# Reshaping a nanobody against Gsl2270

The target was the Gsl2270 protein from Gloeobacter violaceus.

Target sequence: MEDSSVHTTEQLKKGTVYRVLPDGHGFVQDVASKYQYVFSVTALQNYRGESVGELALRKGTEVHFRAVGDRVAYLELVH

Starting nanobody: DVQLQASGGGSVQAGGSLRLSCVASQNLLSFDIMGWYRQVPGSQRERVALIFEEFTLYAGSVEGRFTISRDNAKNSIYLQMNNLKPEDSAVYYCRAEASRYYWGQGTQVTVSS

All structures and effects on binding described here came from computation, not from experiment.

## 1. D32→Y

In the starting nanobody, which served as the first reference, D32 in CDR1 formed a salt bridge with target R71. The model suggested that D32→Y left affinity far lower than before. The mutant could not be docked reliably, but tyrosine has no negative charge to offer an arginine, so the lost pairing was a plausible cause. D32 stayed.

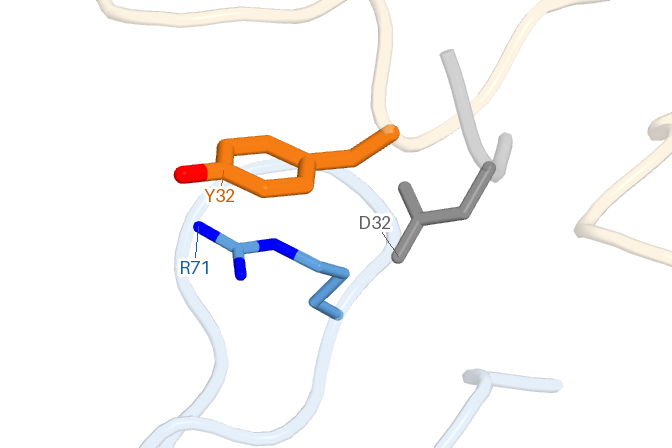
D32→Y beside target R71, with the old side chain in gray, the new one in orange and the target in blue. Each close-up shows one of several predicted models, with close polar atoms joined by dashes; the text goes by what most predictions agree on, which may be fewer bonds.

## 2. D32→E + R95→H

This mutant lengthened the acid facing target R71 and replaced CDR3's R95, a salt-bridge partner of target D70. The pair was predicted to worsen binding greatly and was discarded. Its position on the target was uncertain. Glutamate may have misplaced the charge, or the shorter, mostly neutral histidine may have failed to pair with the target's aspartate.

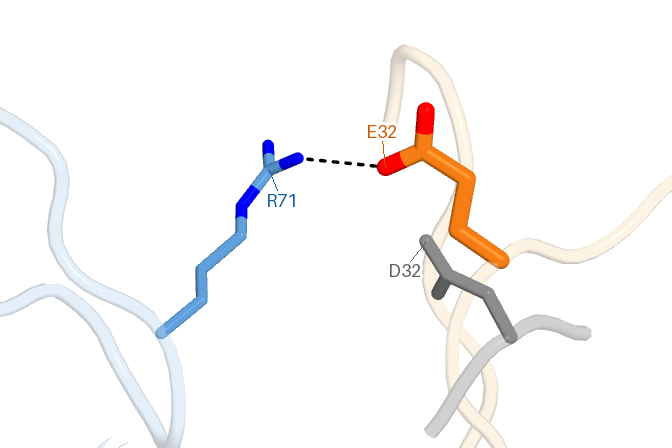
D32→E shown with target R71.

## 3. F55→V

F55 in CDR2 rested against target L21, P22 and F27. With F55→V, the modelled complex seemed more loosely bound, and the reference stood. No dependable structure emerged, though valine was probably too short to cover the nonpolar patch that the ring had reached.

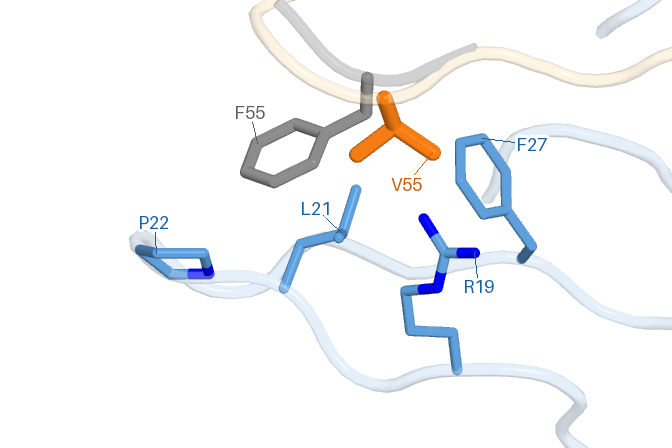
F55→V overlaid on the reference pose, with target R19, L21, P22 and F27.

## 4. F52→Y + L57→F + Y101→K

In CDR2, F52 touched target L21, H25 and V38, and L57 touched target Y18, F27 and Q36. In CDR3, Y101 lay against target G69. According to the structural model, the three replacements left binding about the same, and they were not adopted.

F57 and K101 kept their predecessors' partners, suggesting some tolerance at both sites. Y52 now met target F27 and V38, while the nanobody's A98 lost its backbone hydrogen bond to target R71. Gains and losses may have cancelled.

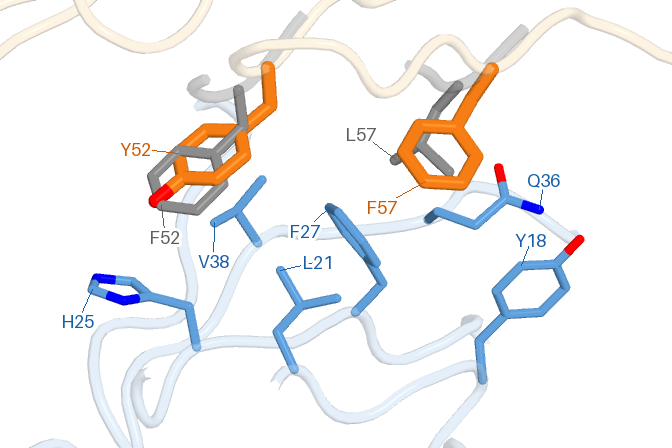
F52→Y + L57→F among target Y18, L21, H25, F27, Q36 and V38.

## 5. L50→Q

L50 in CDR2 was packed against target V38 and D70. For predicted binding, L50→Q was severely detrimental, so leucine remained. The new contacts could not be established. Glutamine's amide is costly to remove from water unless it finds hydrogen-bond partners, which may have made it a poor substitute at this packing site.

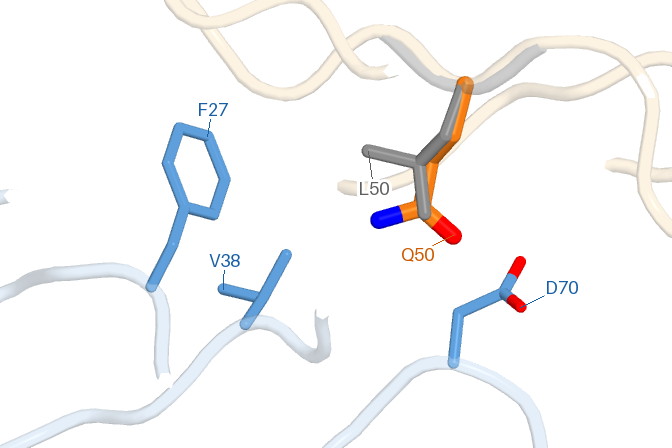
L50→Q overlaid on the reference pose, near target F27, V38 and D70.

## 6. E97→Q

E97 in CDR3 made a salt bridge with target R71 but also sat near the negative charge of target D70. Against the target, the E97→Q form was predicted to perform better than the reference, and it became the new reference.

Q97 hydrogen-bonded to the backbone of target V68 and D70 and leaned on target G69. Glutamine keeps glutamate's length, drops its charge and can donate hydrogen bonds. Those bonds and the relief from repulsion apparently outweighed the lost salt bridge.

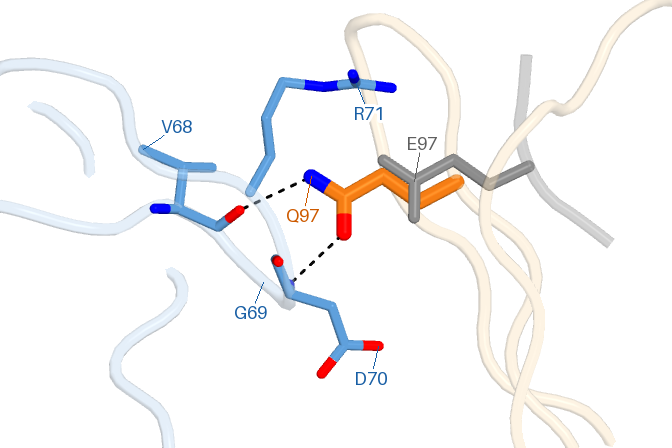
E97→Q alongside target V68, G69, D70 and R71.

## 7. R95→H

In the updated reference, R95 contacted target G69 as well as pairing with target D70. The model suggested that R95→H left affinity much lower than before, and arginine was retained. There was no trustworthy pose to inspect, but histidine probably lacked the reach and charge for the salt bridge. This replacement alone might therefore have accounted for mutant 2, leaving the effect of D32→E unknown.

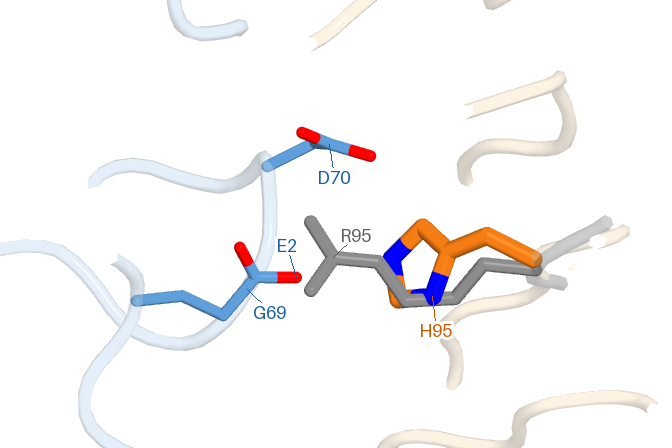
R95→H overlaid on the reference pose, with target E2, G69 and D70.

## 8. F55→Y + L57→V

Consider F55→Y + L57→V in CDR2, where F55 now lay on target R19, L21, P22 and F27, and L57 on target Y18, F27 and Q36. The pair improved predicted binding, and both replacements joined Q97 in the reference.

Y55 kept target R19, L21 and F27 but not P22, and the smaller V57 kept all of leucine's partners. Unlike valine in mutant 3, tyrosine preserved the ring at position 55, which probably maintained the packing. The contacts did not explain the gain, however, and neither replacement could be credited alone.

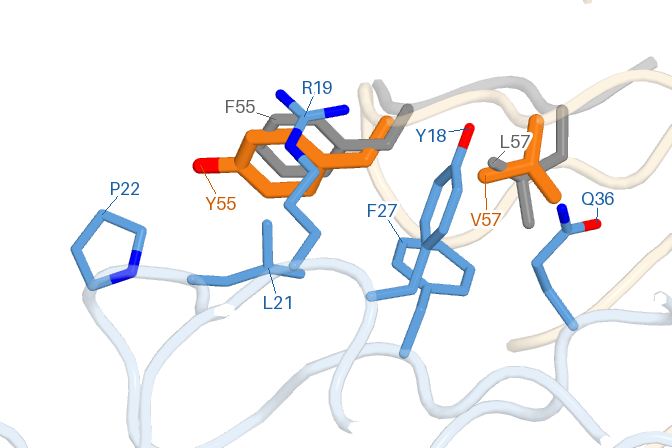
F55→Y + L57→V against target Y18, R19, L21, P22, F27 and Q36.

## 9. F52→W

The nanobody's F52 still sat against target L21, H25 and V38. With F52→W, the predicted complex seemed far more loosely bound, so the reference was unchanged. The model did not settle on a binding arrangement. The larger ring may have been hard to accommodate with this particular set of neighbouring CDR2 residues.

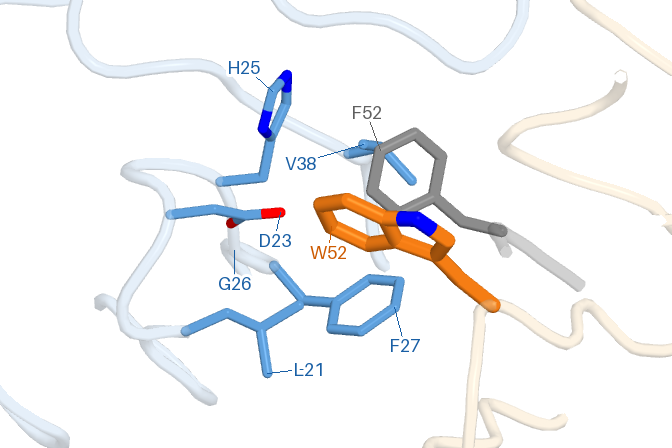
F52→W with target L21, D23, H25, G26, F27 and V38.

## 10. L50→N + Y55→A + Y101→M

In the reference, L50 touched target D70, Y55 covered target R19, L21 and F27, and Y101 met target V68 and G69. According to the structural model, replacing all three sharply decreased binding, and the mutant was dropped. Its contacts were unresolved. A polar amide at 50 and a small side chain at 55 echoed mutants 5 and 3, making lost packing a likely contributor.

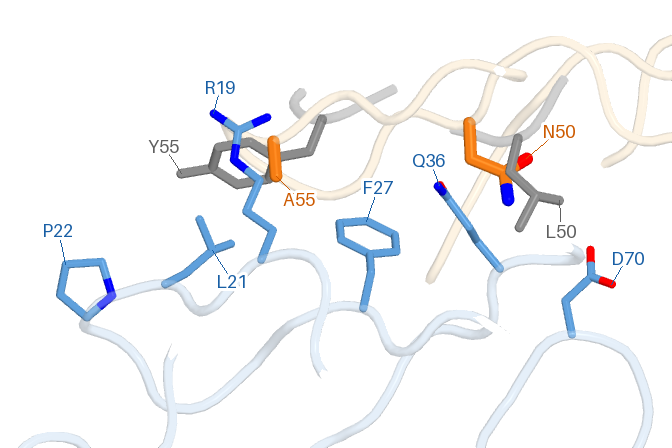
Y55→A + L50→N near target R19, L21, P22, F27, Q36 and D70.

## 11. R95→Q + Q97→W

Both CDR3 residues gripped the same stretch of the target: R95 through its salt bridge to D70, and Q97 through hydrogen bonds to the backbone of V68 and D70. For computed binding, R95→Q + Q97→W was highly detrimental and was rejected. No reliable complex resulted. Removing the positive charge while exchanging an amide for a bulky ring could have disrupted both interactions.

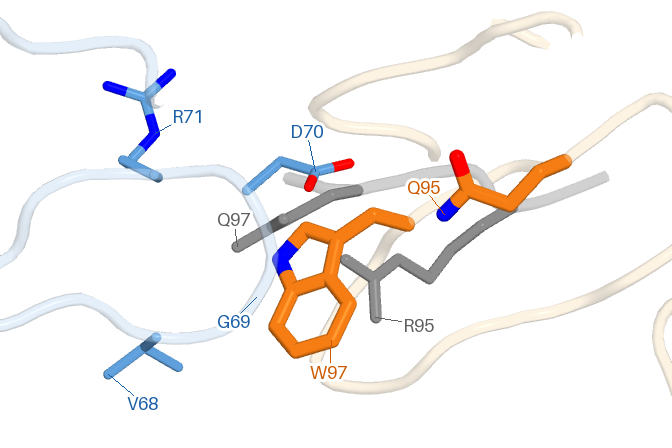
Q97→W + R95→Q beside target V68, G69, D70 and R71.

## 12. F52→S + Y101→N

Small polar residues replaced two nanobody rings: F52, on target L21, H25 and V38, and Y101, on target V68 and G69. This form was predicted to perform far worse than the reference and was set aside. Its placement was uncertain, but serine and asparagine presumably offered too little nonpolar surface at one site or both.

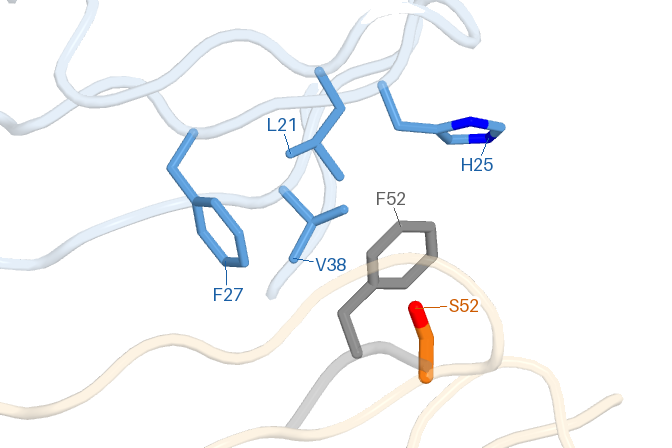
F52→S with target L21, H25, F27 and V38.

## 13. I33→G + Y101→W

I33 in CDR1 nestled against target V38, D70 and R71, while Y101 bordered target V68 and G69. The model suggested that I33→G + Y101→W left affinity far lower, and neither was kept. The binding geometry was unclear. Glycine removes the side chain and loosens the backbone, which could explain the loss, although tryptophan's bulk might also have contributed.

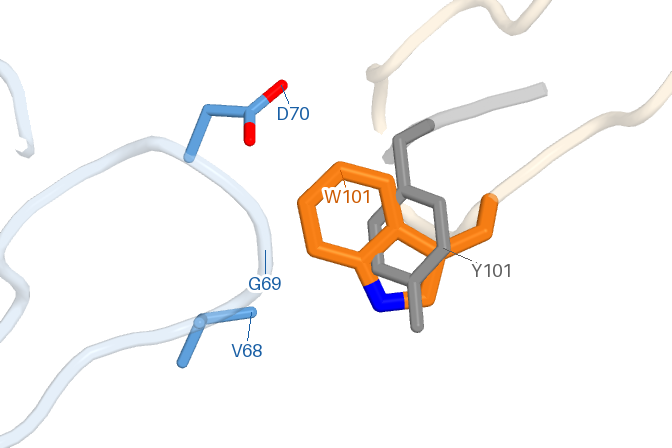
Y101→W next to target V68, G69 and D70.

## 14. E53→Y + Q97→K + A98→E

E53 in CDR2 lay near the like charge of target D23. In CDR3, Q97 bonded to the backbone of target V68 and D70, and A98 made a backbone hydrogen bond to target R71. Together, the replacements worsened predicted binding greatly and were not carried forward.

Y53 only grazed target D23, and neither K97 nor E98 held a lasting contact. The nanobody's framework R47 also lost its packing against target Y35, as did R95 against target G69. Y101 gained a hydrogen bond to the backbone of target D70, but the other changes around CDR3 probably cost more.

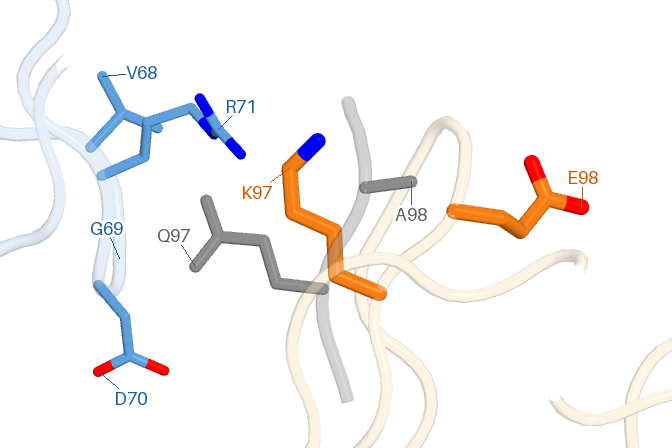
Q97→K + A98→E facing target V68, G69, D70 and R71.

## 15. F52→N + Y55→D + Q97→D

The nanobody's F52 and Y55 covered the patch around target L21, and Q97 bonded to the target backbone at V68 and D70. With all three replaced, the modelled complex seemed much more loosely bound, and the reference held. No pose was convincing. Likely causes included the loss of both rings and the return of a negative charge near target D70.

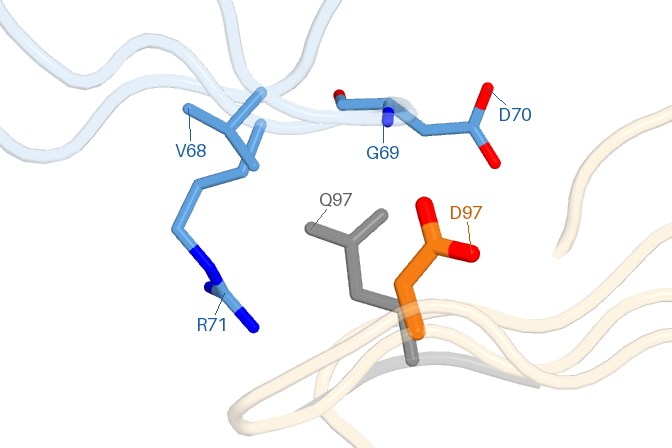
Q97→D overlaid on the reference pose, with target V68, G69, D70 and R71.

## 16. E53→T + Y55→Q + Q97→R

E53 faced target D23, Y55 lay across target R19, L21 and F27, and Q97 engaged target V68, G69 and D70. According to the structural model, this combination decreased binding steeply, so it was discarded. The new contacts were indeterminate. Any benefit from neutralising position 53 was probably overwhelmed by losing the ring at 55, the amide at 97, or both.

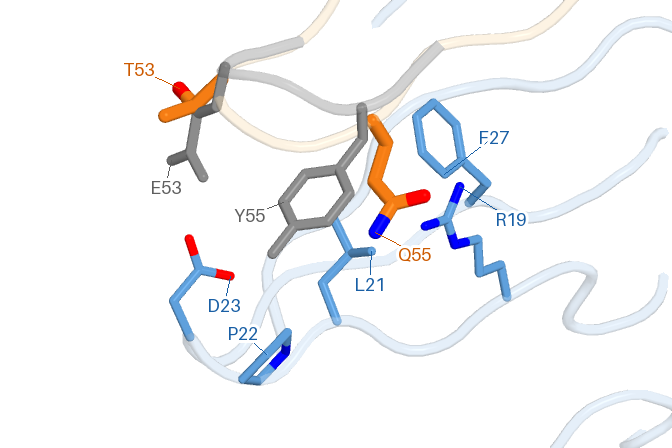
Y55→Q + E53→T overlaid on the reference pose, with target R19, L21, P22, D23 and F27.

## 17. F52→W + E53→R + T56→A

Within CDR2, F52 contacted target L21, H25 and V38, E53 sat near target D23, and T56 just brushed target R19. For predicted binding, F52→W + E53→R + T56→A was beneficial, and the mutant became the reference.

W52 kept phenylalanine's partners and added target G26 and F27. R53 formed a salt bridge with target D23 where two acids had faced each other. A56 made no stable contact, and V57 lost touch with target Y18. Because F52→W alone had fared badly in mutant 9, tryptophan's value seemed to depend on its neighbours. The new salt bridge may have anchored the loop, or alanine may have let it adjust, but neither was tested separately.

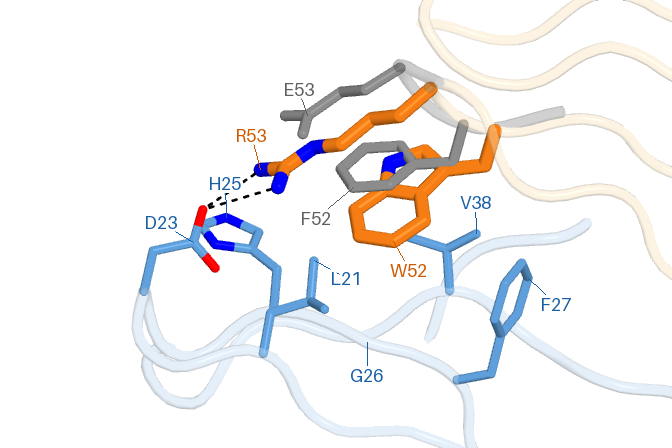
F52→W + E53→R among target L21, D23, H25, G26, F27 and V38.

## The resulting design and what the predictions favored

Mutant 17 was the best design overall, with far better predicted binding than the starting nanobody. It carried F52→W + E53→R + F55→Y + T56→A + L57→V + E97→Q.

Final sequence: DVQLQASGGGSVQAGGSLRLSCVASQNLLSFDIMGWYRQVPGSQRERVALIWREYAVYAGSVEGRFTISRDNAKNSIYLQMNNLKPEDSAVYYCRAQASRYYWGQGTQVTVSS

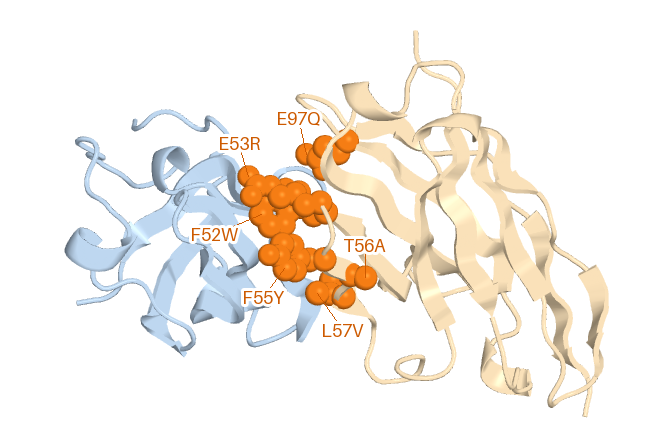
The whole final complex, with the target in pale blue, the nanobody in pale orange and side chains that differ from the start as orange spheres.

Around target G69, D70 and R71, the predictions favored closely matched polar partners: the nanobody's R95 for the aspartate, D32 for the arginine, and a neutral amide at 97 for the nearby backbone. Framework Y37 and R47, never varied, also engaged target D70. The nanobody's I33, L50 and Y101 supplied packing, and A98 a backbone hydrogen bond.

Over target L21, F27 and V38, they favored aromatic rings at nanobody positions 52 and 55, a nonpolar residue at 57, and arginine at 53 opposite target D23. Tryptophan at 52 was favored only in company with R53 and A56.

The predictions argued against removing the nanobody's charges at 32 or 95, making 50 polar, or shrinking 55. They also disfavored an acid at 97. Small residues at 33 or 52, and bulky or positive ones at 97, looked risky too, although those were seen only alongside other replacements.